Target: bacterial response regulator Rcp1

Target sequence: MGSQVRLLIVEDNEADAFLITETLQPGPLACDPVVVKDGVEACDYLHARAPYQDAAQPDLILLDMNLPRLNGHGVLREIRRDERLKRIPVVVLSSSDARPDVEESYDLGANCYVTKPVGLQEFQSRVKEIENFWLSVAQLP

Starting minibinder sequence: SREAFREWLARRLEQHQQEVDAYKEALREAREAGGSEDEADRITEELIAGAALRLFLEIMQAIREFSQ

Predicted starting complex, target first:
Amino acid sequence: MGSQVRLLIVEDNEADAFLITETLQPGPLACDPVVVKDGVEACDYLHARAPYQDAAQPDLILLDMNLPRLNGHGVLREIRRDERLKRIPVVVLSSSDARPDVEESYDLGANCYVTKPVGLQEFQSRVKEIENFWLSVAQLP
Amino acid sequence: SREAFREWLARRLEQHQQEVDAYKEALREAREAGGSEDEADRITEELIAGAALRLFLEIMQAIREFSQ
């Protein structure tokens, strides 16, 4: 029941799911994310349908838009229409940076739209650049 | 704790929305002034994309901090 943040990751690509969980390390997992691989399974989890009848509501959802069966737009729409689920923060992860895709996700209620980095090393490099930029700005007179 | 994370996230998401709204307002003002709409759109999209990435990285860090 603990103090751990509850994270739901909706992603059908095993390499991408692995990359996301790696950013939650080092050491023992800081949280125990639930990973589901398609939109129908995501909705079953969020509505606590079998086999997820004991699932706890997540604190944050990381949602890939390109999913089999029910795509991410469908999942997002279901979340925002349900009074119990509609306040859960959703961060969309997508390989697309096209303006229509980004705008549609925000129109459907995404809290944030992030273009997936190409790999773990690029992701870590982008983190370092952002941290160095903020340190430089914070030190300005 | 999970409650501290949820409170932090709610405030941070509101800040993110304020940043996005500010970028969009600047775009509206540039369009009214008759500037290049395509260039203003592109710059605004880049600023919003950068803000989103920054937010995502901060969220990942917060999950680690509030889960330990």

Every structure and outcome here is a computed prediction, with no experimental confirmation.

## Candidate 1

In the computational model, does the binder mutation p.Arg54Tyr tighten or loosen the complex?

Prediction: Neither; it holds about as well. On the binder's second helix, Arg54 only grazes target Ile130, whereas tyrosine rests against both Ile130 and Trp134. The added contact brings no clear benefit, so the starting design remains the current lead.

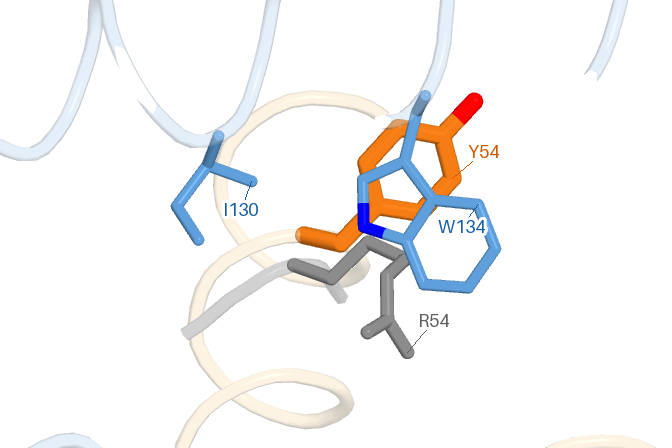
Binder p.Arg54Tyr, with the old side chain in gray, the new one in orange, and target Ile130 and Trp134 in blue. These views use one predicted model apiece and draw its polar contacts as dashes; the description keeps to bonds found in a majority of the models.

## Candidate 2

Does p.Arg54Glu impair predicted binding?

Prediction: No; binding is left essentially intact. Glutamate skims target Ile130 as arginine does. Elsewhere, binder Gln61 meets target Trp134 and binder Arg64 forms a salt bridge with target Glu131, while binder Ser67 loses target Ala30. The mutation is not kept.

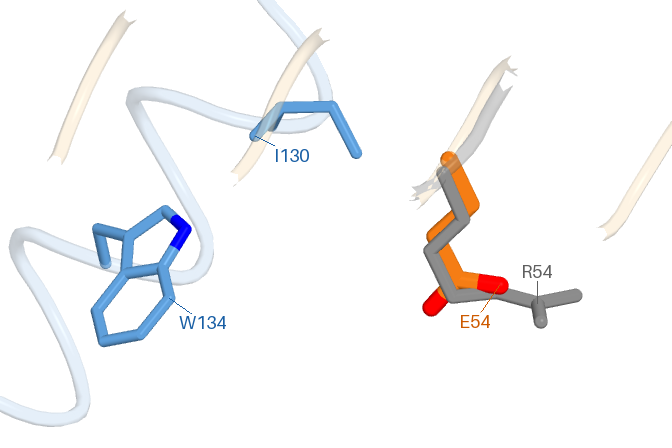
Binder p.Arg54Glu with target Ile130 and Trp134.

## Candidate 3

With p.Arg54Phe and p.Phe66Tyr, is modelled binding tightened or loosened?

Prediction: Seemingly neither. Binder Phe54 finds no stable partner, and Tyr66, near the end of the same helix, brushes target Ser3 and Val5 as Phe66 does. Neither is kept. Three neutral results suggest that position 54 contributes little.

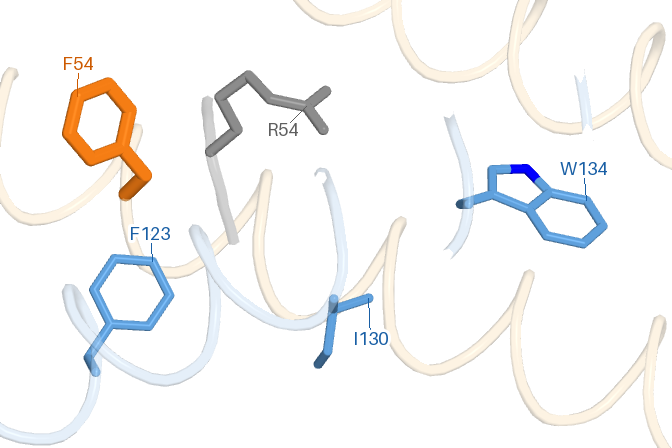
Binder p.Arg54Phe with target Phe123, Ile130 and Trp134.

## Candidate 4

Does p.Phe5Gln disrupt the binder's modelled association with the target?

Prediction: Yes, severely. Phe5, on the binder's first helix, lies against target Val5 and Asp59. The glutamine variant cannot be placed reliably, so its contacts are unknown. Losing a large nonpolar ring plausibly removes an anchor, and Phe5 stays.

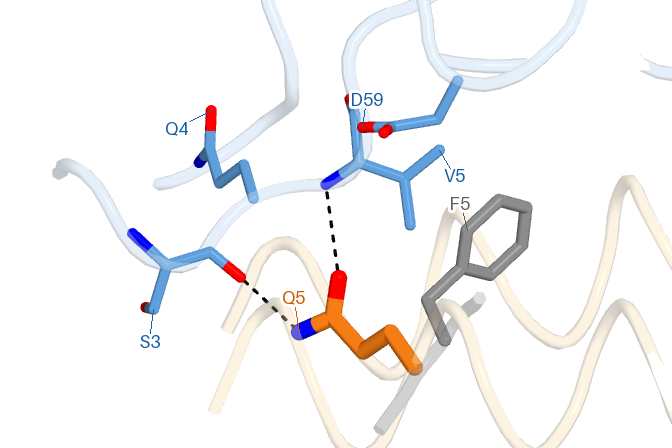
Binder p.Phe5Gln with target Ser3, Gln4, Val5 and Asp59.

## Candidate 5

Is p.Ala52Thr an upgrade over the current lead for predicted binding?

Prediction: No, it is a downgrade. Ala52, on the binder's second helix, lightly touches target Tyr106 and the strand residues Cys112, Tyr113 and Val114. Threonine presses on Val114, while binder Ser67 loses its hydrogen bond and packing with target Ala30. The branched side chain may hold the helix away from the target, and it is dropped.

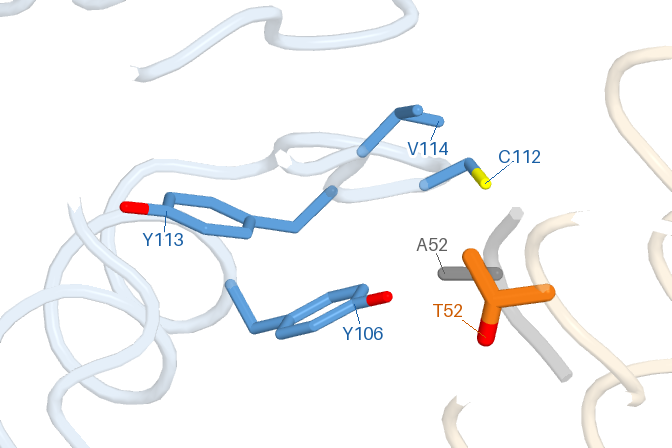
Binder p.Ala52Thr with target Tyr106, Cys112, Tyr113 and Val114.

## Candidate 6

Is p.Phe56Leu better, worse or the same as the current lead for computed binding?

Prediction: About the same. From the binder's second helix, Phe56 reaches target Leu62, Leu93, Val114 and Phe123; leucine retains only Val114. Binder Glu45 also loses its salt bridge to target Arg99, and binder Ile63 and Arg64 leave target Leu24. The contacts do not explain why these losses cost so little. Phe56 stays.

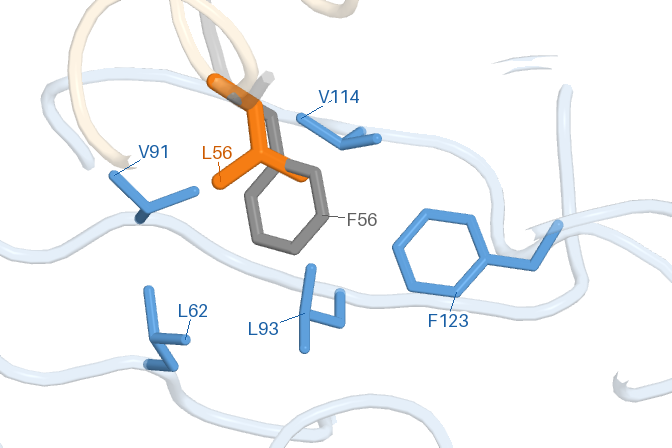
Binder p.Phe56Leu with target Leu62, Val91, Leu93, Val114 and Phe123.

## Candidate 7

In the model, does p.Leu55Ala tighten or loosen the complex?

Prediction: It tightens the complex. Leu55, on the binder's second helix, sits against target Cys112, which alanine scarcely reaches. Binder His16 now meets Cys112 and hydrogen-bonds to target Tyr106, and binder Leu9 gains target Leu60, although binder Ser67 loses its hydrogen bond to target Ala30. Less bulk may let the first helix settle closer. This becomes the current lead.

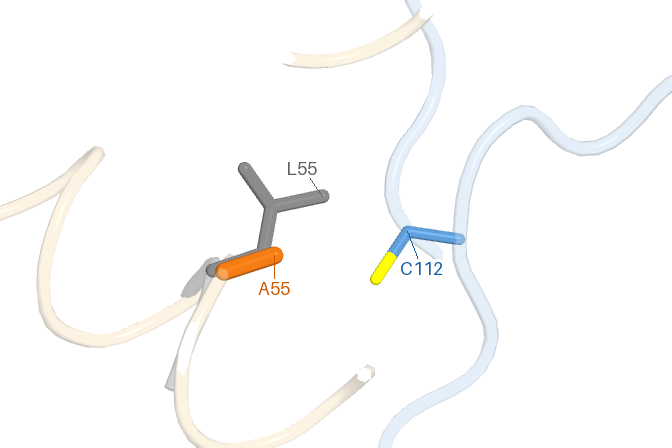
Binder p.Leu55Ala with target Cys112.

## Candidate 8

Does p.Ile59Phe impair predicted binding?

Prediction: Yes, binding is impaired. Ile59, on the binder's second helix, makes only glancing contact with target Leu60 and Val91; phenylalanine pushes against target Val91 and Cys112. The ring suits this nonpolar surface chemically but is probably too large for the space. Ile59 stays.

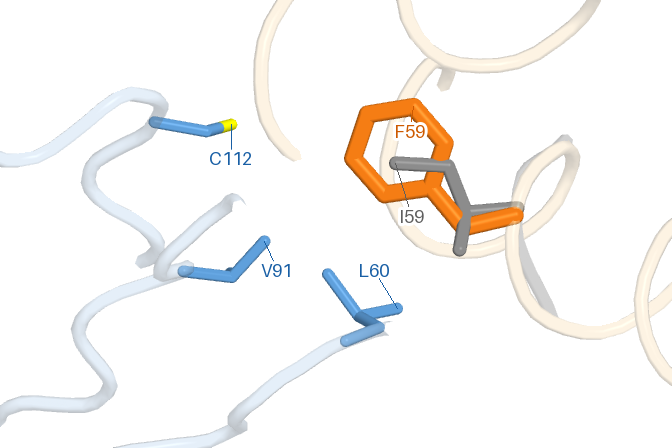
Binder p.Ile59Phe with target Leu60, Val91 and Cys112.

## Candidate 9

With p.Leu57Ile, is modelled binding tightened or loosened?

Prediction: Neither, by the look of it. Leu57, on the binder's second helix, leans on a target helix at Arg126 and Ile130. Isoleucine keeps only Ile130, but its similar size and nonpolar character may suffice. The current lead stands.

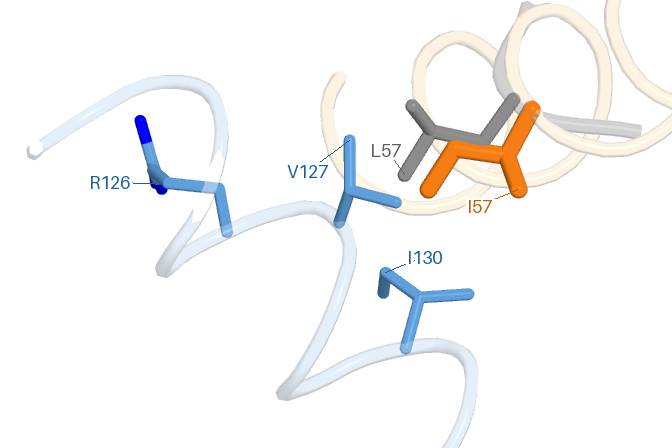
Binder p.Leu57Ile with target Arg126, Val127 and Ile130.

## Candidate 10

Does p.Arg64Lys disrupt the computed association?

Prediction: No, association is largely unaffected. Near the binder's C-terminus, either side chain lies against target Leu24, and lysine adds a salt bridge with target Glu131. The cost of drawing charges out of water may offset that attraction. Arg64 stays.

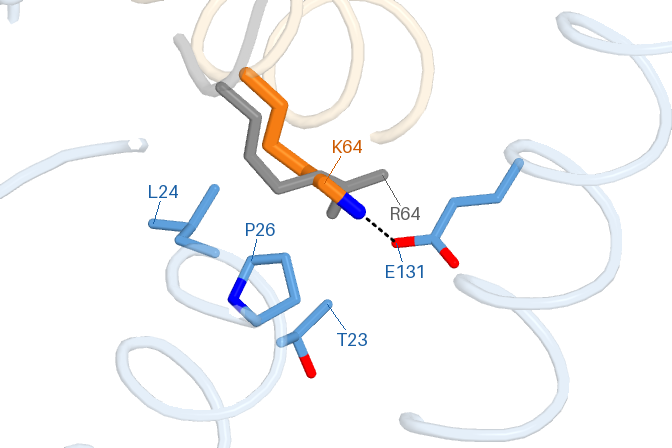
Binder p.Arg64Lys with target Thr23, Leu24, Pro26 and Glu131.

## Candidate 11

Is p.Ala52Gly an upgrade over the current lead for predicted binding?

Prediction: Yes, a large one. Like alanine, glycine only skims target Cys112, Tyr113 and Val114. Elsewhere, binder Arg2 gains packing with target Asp59, binder Val20 meets target Tyr106, and binder Arg31 forms a salt bridge with target Glu103. Binder Glu45 loses its bridge to target Arg99, and binder Phe56 leaves target Leu62 and Phe123.

Glycine usually destabilizes a helix, but it also permits a very close approach. Together with the threonine result, this suggests that space at position 52 is scarce. Gly52 joins Ala55 in the current lead.

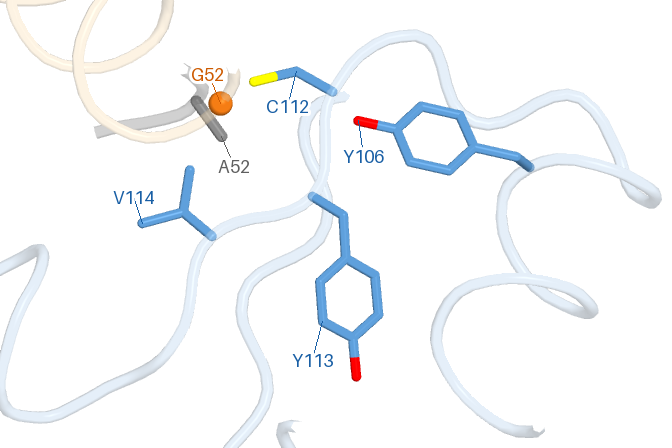
Binder p.Ala52Gly with target Tyr106, Cys112, Tyr113 and Val114.

## Candidate 12

Is p.Phe56Tyr better, worse or the same as the current lead for computed binding?

Prediction: Worse. Binder Phe56 now contacts target Val91, Leu93, Val114 and Gly119; tyrosine trades Val91 and Gly119 for Phe123. Binder Ser67 gains a hydrogen bond to the backbone of target Val5, but binder Leu53 and Leu57 lose target Glu122, and binder Arg64 loses target Phe123. Since leucine is tolerated in the starting design, the hydroxyl's polarity or extra length may be what this nonpolar patch resists. Phe56 stays.

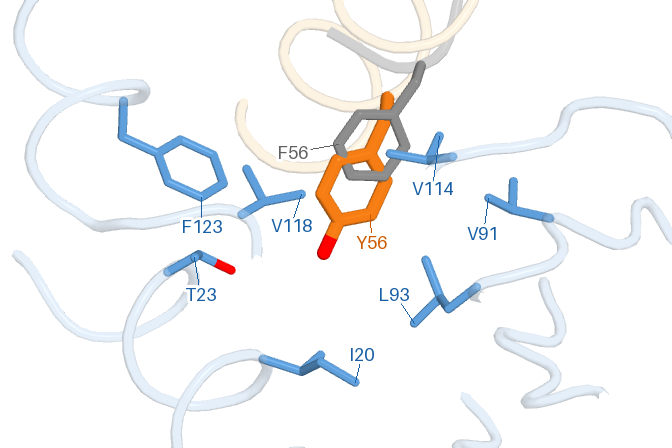
Binder p.Phe56Tyr with target residues including Val91, Leu93, Val114 and Phe123.

## Candidate 13

In the model, do p.Tyr23Trp and p.Ala40Leu together tighten or loosen the complex?

Prediction: They tighten it. On the binder's first helix, Tyr23 has no lasting target contact, whereas tryptophan spreads across the target helix at Val102, Glu103 and Tyr106. On the binder's second helix, Leu40 touches target Arg99 as Ala40 does. The broader ring may help, but neither mutation is tested alone, so the credit belongs to the pair. Both enter the current lead.

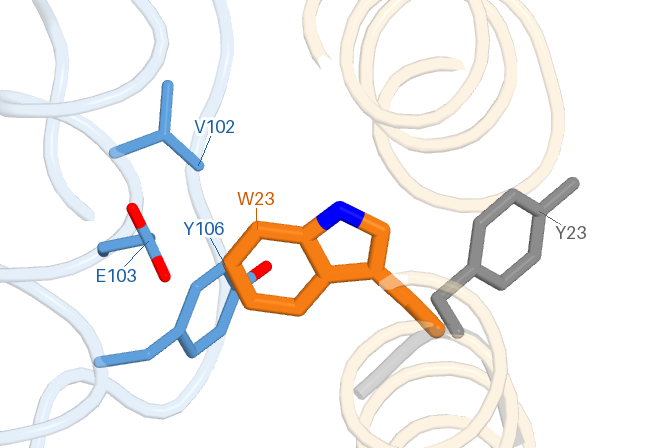
Binder p.Tyr23Trp with target Val102, Glu103 and Tyr106.

## Candidate 14

Do p.Arg2His and p.Leu9Val impair predicted binding?

Prediction: No; binding is about the same. On the binder's first helix, Arg2 forms a salt bridge with target Asp59 but sits near the like charge of target Arg6. Histidine gives up both, hydrogen-bonding to target Asp59 and, backbone to backbone, Ser3. Binder Val9 hardly reaches target Leu60 and Pro89, which Leu9 contacts, while binder Phe5 and Ile59 pick up Leu60. These exchanges may cancel, and neither mutation is kept.

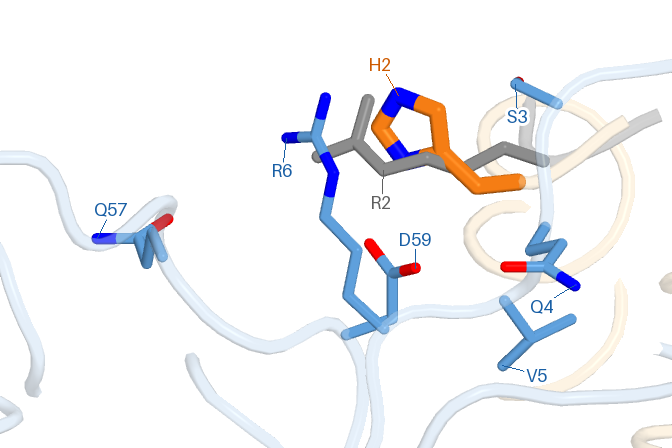
Binder p.Arg2His with target residues including Ser3, Arg6 and Asp59.

## Candidate 15

With p.Asp41Gln, is modelled binding tightened or loosened?

Prediction: Seemingly neither. Asp41, on the binder's second helix, forms a salt bridge with target Arg99. Glutamine instead touches target Ala98 and hydrogen-bonds to the backbone of Asp97 and Arg99. That may balance losing the bridge and the contacts of binder Leu27, Leu47 and Phe56 with target Glu103, Tyr106 and Leu93, respectively. Asp41 stays.

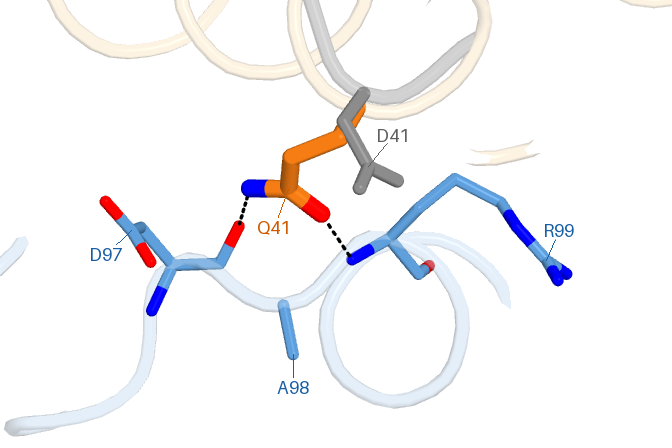
Binder p.Asp41Gln with target Asp97, Ala98 and Arg99.

## Candidate 16

Does p.Glu25Ala disrupt the computed association?

Prediction: No, association is essentially unaffected. Neither side chain at this position on the binder's first helix engages the target consistently, which probably explains the indifference. Binder Arg64 gains contact with target Pro26 without clear benefit, and the mutation is not kept.

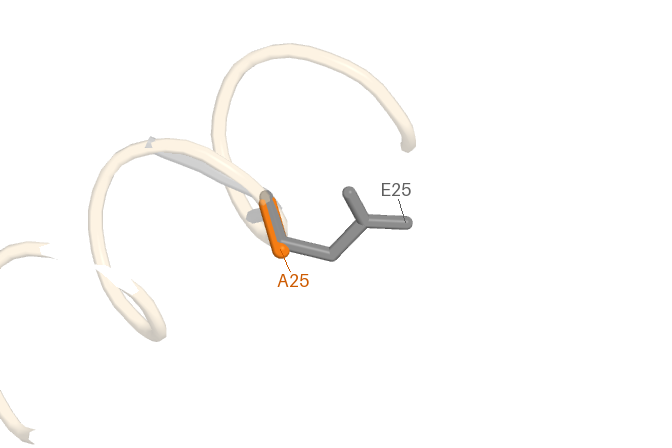
Binder p.Glu25Ala, with no target residue near enough to draw.

## What the predictions favor

The best design overall is candidate 13, carrying p.Tyr23Trp, p.Ala40Leu, p.Ala52Gly and p.Leu55Ala. Its interface is modelled with confidence, and its predicted binding is far better than that of the starting design.

Final sequence: SREAFREWLARRLEQHQQEVDAWKEALREAREAGGSEDELDRITEELIAGAGLRAFLEIMQAIREFSQ

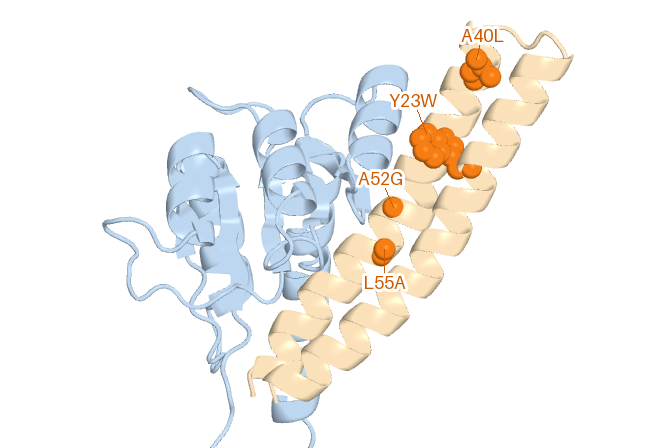
The final complex, with the target pale blue, the binder pale orange, and side chains that differ from the start as orange spheres.

The predictions favor small residues where the binder's second helix crosses the target strand from Cys112 to Val114: glycine at 52 and alanine at 55. Nearby, nonpolar binder Phe56, Met60 and Ile63 cover a hydrophobic target surface that includes Leu24, Leu62, Leu93 and Val114. On the first helix, binder Phe5 appears to be an anchor beside target Val5, with binder Arg2 and Arg6 pairing with target Asp59.

Along the target helix from Arg99 to Asp107, the model favors binder Trp23 and Leu40 as a pair. Around them, binder His16 hydrogen-bonds to target Tyr106, acidic binder Glu37 and Asp41 meet target Arg99, and basic binder Lys24 and Arg31 meet target Asp107 and Glu103.

The predictions argue against glutamine at binder position 5, added bulk at 52 or 59, and a hydroxyl on the ring at 56. The mutations tried at 2, 9, 25, 41, 54, 57, 64 and 66 make little difference. In the model, this target seems to reward a close fit of both helices more than any single added contact or salt bridge.